Interviewer: One arginine on a helix of the target, a GIY-YIG domain-containing protein from the Patescibacteria group, touches both chains of this antibody Fv.

The target sequence is MYFVYMIKNDFDKLYVGITEDLKNRLFYHNSKMGAEFTKGKAKFSMVFSEEYDTLMEARKREIQIKKWRRDKKEKLIDLYNKNISTKLSKHVDE

The starting design is VH: EVQLQQSGAELVKPGASVKISCKASGYVFTFFTMNWVKQSRGKSLEWIGYINPYSGSTNYNQRFKGKATLTVDKSSSTAYIQLNSLTSEDSAVYYCARVDDPLTFAMAYWGQGTSVTVSS VL: DIVMTQTTSSLSASLGDRVTISCRASQDVFDYLNWYQQKPDGTVKLLLYYTSKLHSGVPSRFSGSGSGTDYSLTISNLEPEDIATYYCQQTFDTPYTFGGGTKLEIK

Backbone model:
């Protein structure tokens, strides 16, 4: 089971990745910030995830999402927050 | 600073089991998957599987299901592979390898290898 | 499973030469292609990842290229320490499969 995810911090930095464990991956990303910022002010939060049965499916989706403009990624995050299907292209392709 | 130290060589009889350790240091053990790789004499590297040290979940190459069992001990930052029902075809060097980047899954850090010899 | 093929199993070259080692995947691996060096003593090191990115500490005489199903490793200005076997590996999908290896010998 693989997740394609996005995380965002308070400085509007957005990261796209794949993991098998969303909580552990978020914790990893936040532990890396100790050298650059005070923890809690630049903390990443999970803003999007999609679940896939195979790494190949997750890979193809990750590649697709990484190519998108920021505004298209933000539309996907908005769908996710509203519990609207993120896998239907008609919701994103405006 | 990242180090993977494997246990020593094993000489075992057919039908026995063996357990190889891979002690990790220099990083937070639970953040990265640990892979295991087999190399028979004169042959290529063959991926056995990985274990997620955080959850304990595993992914095995189909060829090693039932042969290999991957486990971890979080308290000692040690990964293990157990090989069961050994035959001469299991004679090989076994490596542990940690990924560097979760996006590429390239195996940036390797143990020194553990030789297993199954003698009749 | 994605099959990785290195058609050249052994290669002999002179010091200072430039050599190219080829790797073919049975399907597109979308640049998730890594190269490893195995020294005669069994030590394995990552050289290149994601087709062309050098791992930390790897000399710039190593370079990688390719896309789709066809990838290559180029070693410029061969040195004695380059005596090794070179493996490609895809990490696009599990199982993470390796090529058969190309053994480089210096004349």
């Amino acid at each position: 089971m693989y997740f394609v995810y996005m995380i965002k911090n308070d400085f509007d930095k957005l990261y796209v990745g794949i993991t098998e464990d969303l909580k552990n991956r978020l914790f990893y990303h936040n532990s890396k910030m100790g050298a650059e910022f005070t923890k809690g002010k630049a903390k990443f939060s999970m803003v999007f995830s999609e679940e896939y049965d195979t790494l190949m499916e997750a890979r193809k989706r990750e590649i697709q999402i990484k190519k998108w403009r920021r505004d298209k990624k933000e539309k996907l995050i908005d769908l996710y927050n509203k519990n609207i299907s993120t896998k239907l292209s008609k919701h994103v392709d405006e | 600073e990242v180090q993977l130290q494997q246990s020593g060589a094993e000489l075992v009889k057919p039908g026995a089991s063996v357990k190889i350790s891979c002690k990790a240091s220099g990083y937070v053990f639970t953040f990265f998957t640990m892979n295991w790789v087999k190399q028979s004499r004169g042959k290529s590297l063959e991926w056995i599987g990985y274990i997620n040290p955080y959850s304990g979940s595993t992914n095995y190459n189909q060829r090693f299901k039932g042969k290999a069992t991957l486990t971890v001990d979080k308290s000692s930052s040690t990964a293990y592979i157990q090989l069961n029902s050994l035959t001469s075809e299991d004679s090989a060097v076994y490596y542990c390898a940690r990924v560097d980047d979760p996006l590429t899954f390239a195996m940036a850090y390797w143990g020194q290898g553990t030789s297993v010899t199954v003698s009749s | 499973d994605i099959v990785m093929t290195q058609t050249t199993s052994s290669l002999s070259a002179s010091l200072g030469d430039r050599v190219t080692i080829s790797c073919r995947a049975s399907q597109d691996v979308f640049d998730y292609l890594n190269w490893y060096q195995q020294k005669p003593d069994g030590t394995v090191k990552l050289l290149l990842y994601y087709t062309s990115k050098l791992h930390s500490g790897v000399p710039s005489r190593f370079s990688g290229s390719g896309s789709g199903t066809d990838y290559s490793l180029t070693i410029s200005n061969l040195e004695p320490e380059d005596i090794a076997t070179y493996y490609c590996q895809q990490t696009f999908d599990t199982p993470y499969t390796f090529g058969g290896g190309t053994k480089l010998e210096i004349k």

How should we read what follows?

Designer: That arginine is Arg59, with numbering sequential along each chain rather than by an antibody scheme. Antibody residues carry a VH or VL label, and the rest belong to the target. All structures and binding outcomes are computed, and none has been measured.

Interviewer: What does glutamine in place of VL Phe30 do?

Designer: The phenylalanine, in CDR-L1, rests against Ile63. The substitution is predicted to impair binding severely. No reliable pose emerges, but a polar amide is probably a poor partner for that hydrophobic side chain.

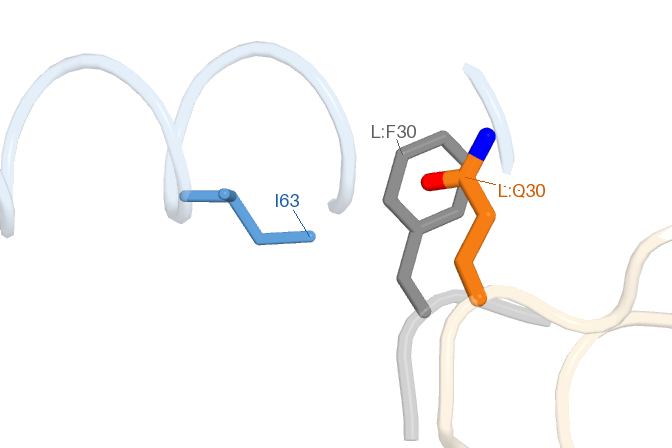
Glutamine in place of VL Phe30 near Ile63, with the old side chain gray, the new one orange and target residues blue. These views use one predicted model apiece and draw its polar contacts as dashes; the text follows the consensus of the predictions, so the two can differ.

Interviewer: And arginine in place of VH Phe105?

Designer: This CDR-H3 ring lies against Leu55 and Arg59. Arginine is predicted to be deleterious. The mutant's pose is uncertain, though a positive charge beside Arg59 and the loss of nonpolar packing are plausible causes.

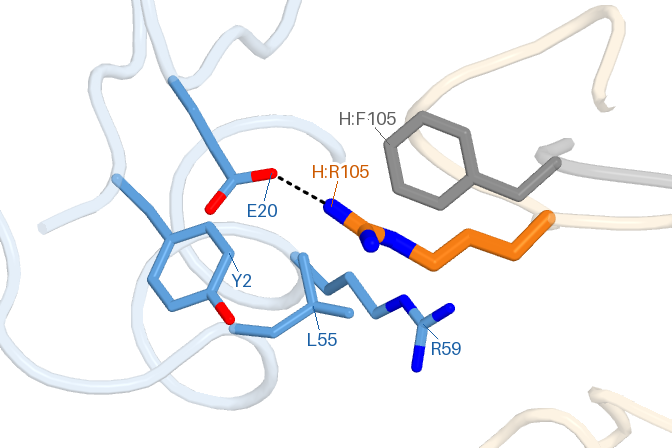
Arginine in place of VH Phe105, with Tyr2, Glu20, Leu55 and Arg59.

Interviewer: What about asparagine in place of VH Ser55?

Designer: The serine, in CDR-H2, only grazes Asp21. The change is predicted to be neutral. Asparagine is just as peripheral, and a new contact between VH Pro102 and Thr19 seems to count for little.

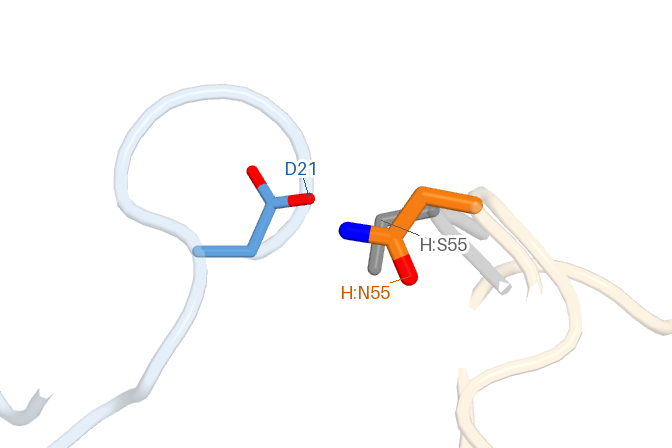
Asparagine in place of VH Ser55, beside Asp21.

Interviewer: How does glutamine in place of VH Pro102 fare?

Designer: The proline sits in CDR-H3, against Arg25. Glutamine is predicted to improve binding greatly, and this mutant becomes the running best. The new side chain hydrogen-bonds to Tyr28, while the backbone of VH Thr104 gains a hydrogen bond to Arg59. Removing proline's rigid ring may let the loop settle differently, so the amide need not explain the whole gain.

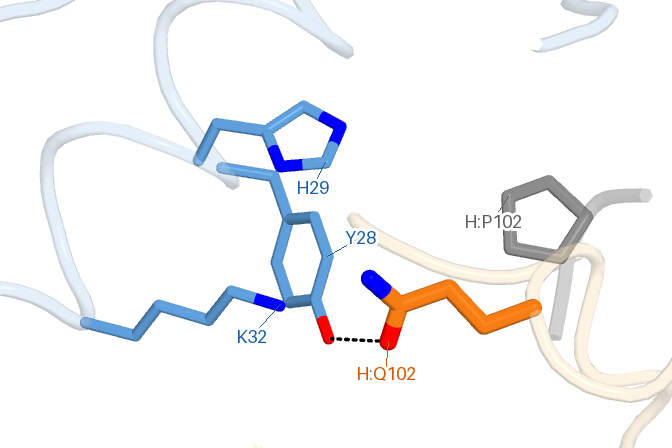
Glutamine in place of VH Pro102, with Tyr28, His29 and Lys32, and the old binder laid onto the new pose.

Interviewer: With that carried forward, what about leucine in place of VL Tyr32?

Designer: This CDR-L1 tyrosine contacts Arg59 and Ile63 and hydrogen-bonds to Glu62. Replacing it is predicted to be harmless but no advance, so tyrosine stays. Leucine keeps only the Arg59 contact, suggesting that the ring and hydroxyl are dispensable.

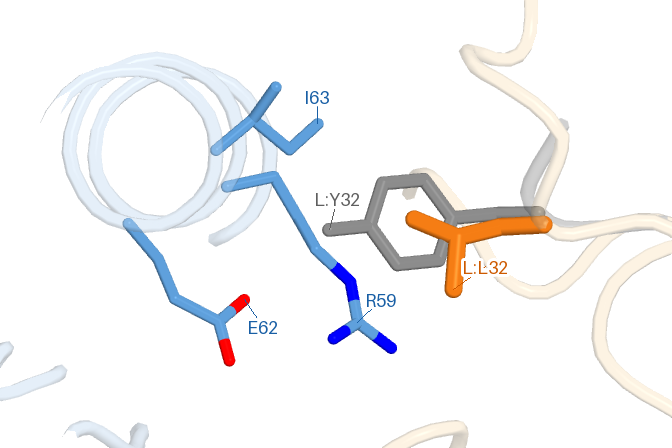
Leucine in place of VL Tyr32, with Arg59, Glu62 and Ile63.

Interviewer: What happens with valine in place of VH Phe31?

Designer: The ring, in CDR-H1, nestles against Phe27, Tyr28 and Ser31 on another target helix. Valine is predicted to be very harmful. There is no trustworthy pose to inspect, but it is probably too short to cover that aromatic patch.

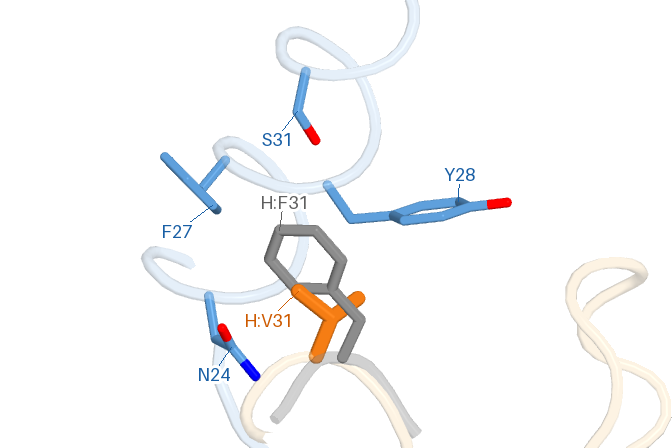
Valine in place of VH Phe31, with Asn24, Phe27, Tyr28 and Ser31.

Interviewer: And valine in place of VH Asn59?

Designer: That CDR-H2 asparagine hydrogen-bonds to Tyr2, on a target strand. Here the substitution is predicted to be neutral. Valine cannot make the bond and hardly reaches Tyr2, so the bond appears to contribute little.

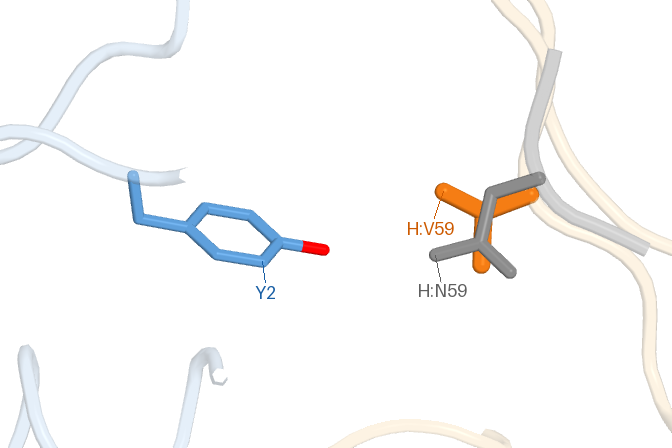
Valine in place of VH Asn59, beside Tyr2.

Interviewer: What does aspartate in place of VL Thr91 bring?

Designer: The threonine, in CDR-L3, hydrogen-bonds to Arg59 through its backbone. Aspartate is predicted to leave binding about the same, and it is not kept. It preserves that bond and adds a salt bridge to Arg59. Elsewhere, the VH Asp101 backbone gains a bond to Tyr28, but VH Thr104 loses its bond to Arg59. These gains and losses may cancel, along with the cost of stripping water from a charge.

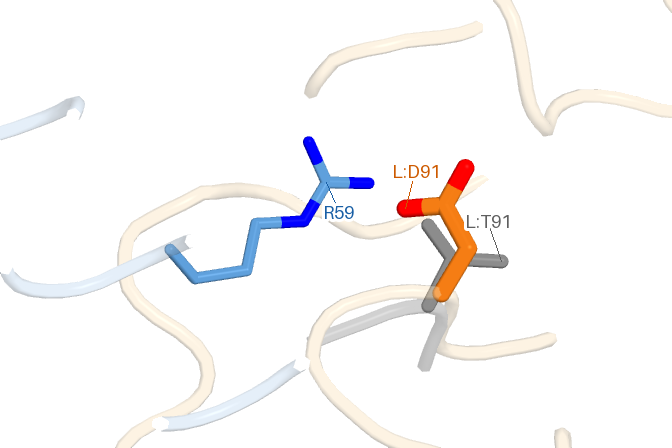
Aspartate in place of VL Thr91, beside Arg59.

Interviewer: How about glutamine in place of VL Asp93?

Designer: This CDR-L3 aspartate touches Met56 and hydrogen-bonds to its backbone. The substitution is predicted to impair binding. Glutamine still touches Met56, but the hydrogen bond is gone, perhaps because it needs a shorter, charged acceptor.

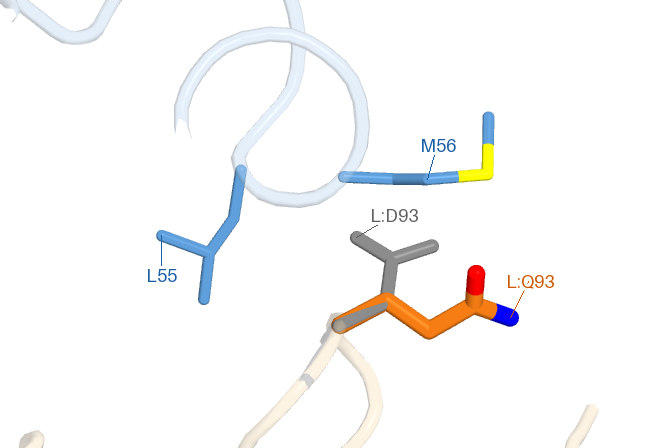
Glutamine in place of VL Asp93, with Leu55 and Met56.

Interviewer: And next door, asparagine in place of VL Phe92?

Designer: The phenylalanine spreads across Met56, Arg59 and Lys60. Asparagine is predicted to be strongly deleterious. The complex cannot be modelled with confidence, but a small amide presumably fails to cover the methionine and the nonpolar stems of arginine and lysine.

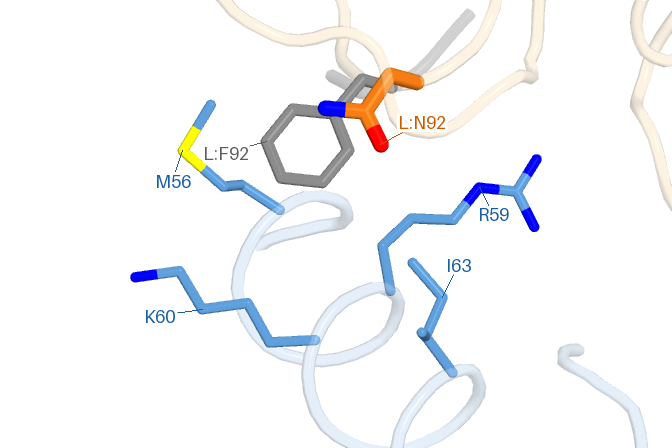
Asparagine in place of VL Phe92, with Met56, Arg59, Lys60 and Ile63.

Interviewer: What about isoleucine in place of VL Tyr32?

Designer: The running best still has tyrosine there, touching Arg59 and Ile63 and bonding to Glu62. Isoleucine is predicted to be beneficial, and it joins VH Gln102 in the new running best. Like leucine, it contacts only Arg59, so the contacts do not explain the difference. Its branching close to the backbone might suit the loop better.

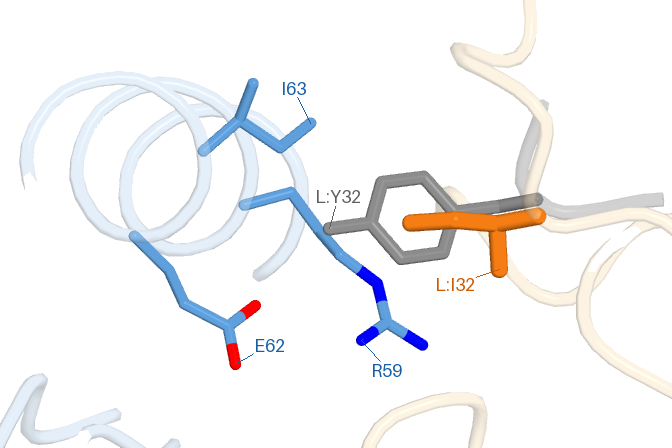
Isoleucine in place of VL Tyr32, with Arg59, Glu62 and Ile63.

Interviewer: What follows from aspartate in place of VH Thr30?

Designer: This CDR-H1 threonine makes a backbone hydrogen bond to Asn24. The swap is predicted to be neutral. Aspartate makes the same bond, as one might expect when the side chain takes no part in it.

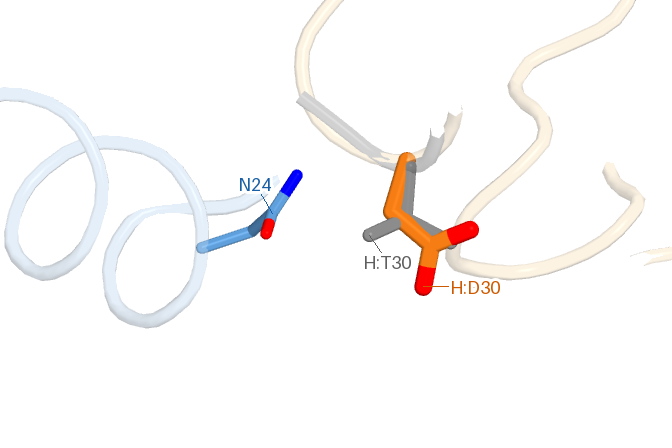
Aspartate in place of VH Thr30, beside Asn24.

Interviewer: And aspartate in place of VH Leu103?

Designer: In the starting design this CDR-H3 leucine lies against Gly17 and Glu62, but in the running best it has only its backbone hydrogen bond to Arg59. Aspartate is predicted to be helpful, giving a new running best. It retains that bond, touches Gly17, forms a salt bridge with Arg25, and hydrogen-bonds to Tyr5, Tyr15 and the backbone of Ile18. Meanwhile VL Phe30 gains contact with Lys60, and VL Phe92 loses a backbone bond to Arg59. The pocket is lined with hydrogen-bond donors, which likely satisfy a carboxylate while offering leucine little.

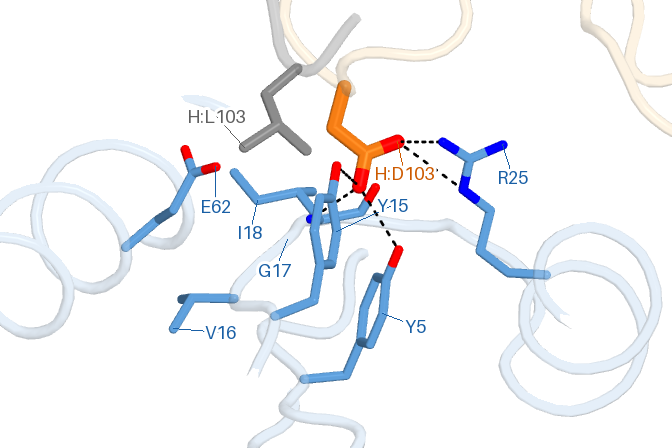
Aspartate in place of VH Leu103, with Tyr5, Tyr15, Val16, Gly17, Ile18, Arg25 and Glu62.

Interviewer: How does isoleucine in place of VH Tyr54 compare?

Designer: The tyrosine, in CDR-H2, leans on Asp21 and Asn24. Isoleucine is predicted to be harmless, without any gain, so it is not adopted. It keeps only the Asn24 contact, which suggests that reaching Asp21 matters little.

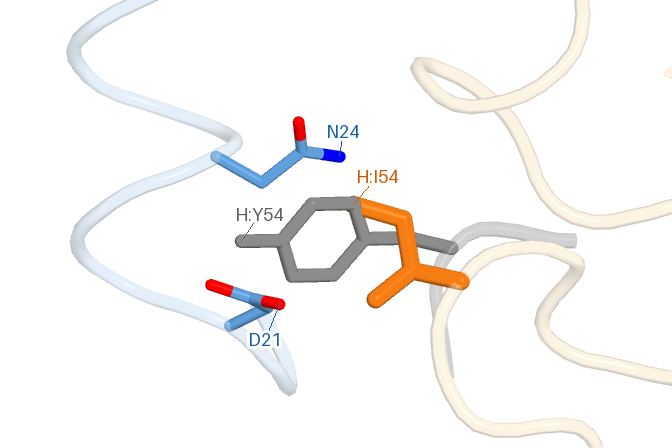
Isoleucine in place of VH Tyr54, with Asp21 and Asn24.

Interviewer: What about leucine in place of VH Phe31?

Designer: The ring still lies on Phe27, Tyr28 and Ser31. Leucine is predicted to impair binding. It touches Asn24, Phe27 and Tyr28 but misses Ser31, and VH Tyr54 loses contact with Asp21. A branched aliphatic group probably fits this patch less well than a flat ring.

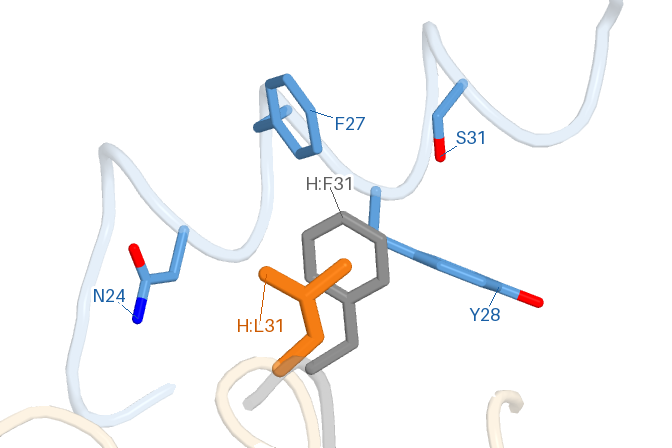
Leucine in place of VH Phe31, with Asn24, Phe27, Tyr28 and Ser31.

Interviewer: And methionine in place of VH Phe31?

Designer: It replaces the same ring on Phe27, Tyr28 and Ser31, and it is predicted to be harmful. Methionine reaches both aromatic residues but not Ser31, and VL Phe30 slips away from Lys60. Taken with valine and leucine, this suggests that hydrophobicity alone is not enough here.

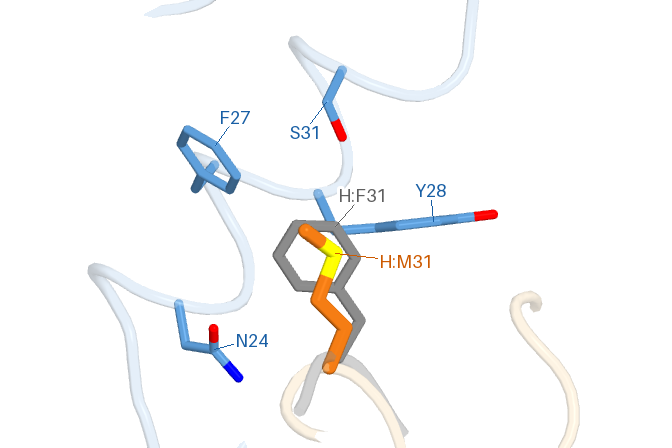
Methionine in place of VH Phe31, with Asn24, Phe27, Tyr28 and Ser31.

Interviewer: Which design comes out best overall?

Designer: The one with glutamine in place of VH Pro102, aspartate in place of VH Leu103 and isoleucine in place of VL Tyr32. Together they are predicted to improve binding greatly over the start, with a confidently modelled interface. In that model Tyr28 hydrogen-bonds to VH Asp101 rather than VH Gln102, another hint that the glutamine acts through the loop's shape.

Its sequence is VH: EVQLQQSGAELVKPGASVKISCKASGYVFTFFTMNWVKQSRGKSLEWIGYINPYSGSTNYNQRFKGKATLTVDKSSSTAYIQLNSLTSEDSAVYYCARVDDQDTFAMAYWGQGTSVTVSS VL: DIVMTQTTSSLSASLGDRVTISCRASQDVFDILNWYQQKPDGTVKLLLYYTSKLHSGVPSRFSGSGSGTDYSLTISNLEPEDIATYYCQQTFDTPYTFGGGTKLEIK

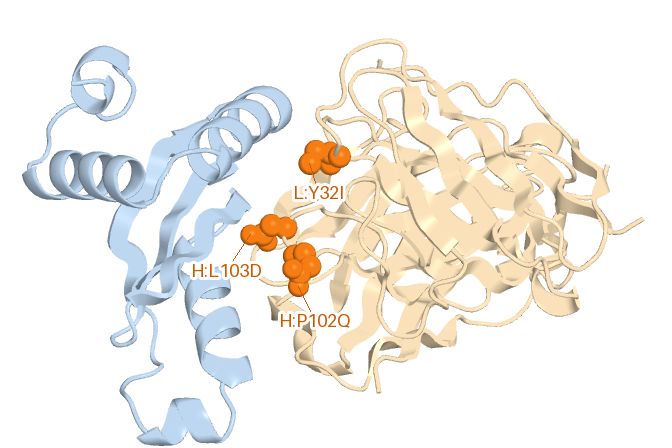
The whole final complex, with the target pale blue, the binder pale orange and the side chains that differ from the start as orange spheres.

Interviewer: So what does this target want from a binder?

Designer: The predictions favor phenylalanine at VH 31 against Phe27 and Tyr28, at VH 105 against Leu55 and Arg59, at VL 92 across Met56, Arg59 and Lys60, and at VL 30 against Ile63. Around Arg59 they favor backbone hydrogen bonds, with isoleucine packing alongside from VL 32. They also favor aspartate at VH 103 in the polar pocket by Tyr5, Tyr15 and Arg25, aspartate at VL 93 for the Met56 backbone, and glutamine over proline at VH 102.

VH 30, 54, 55 and 59 tolerate the substitutions tried, and a salt bridge from VL 91 brings no predicted gain. The things to avoid, according to the predictions, are polar side chains at VL 30 and 92, arginine at VH 105, glutamine at VL 93, and aliphatic stand-ins for the ring at VH 31.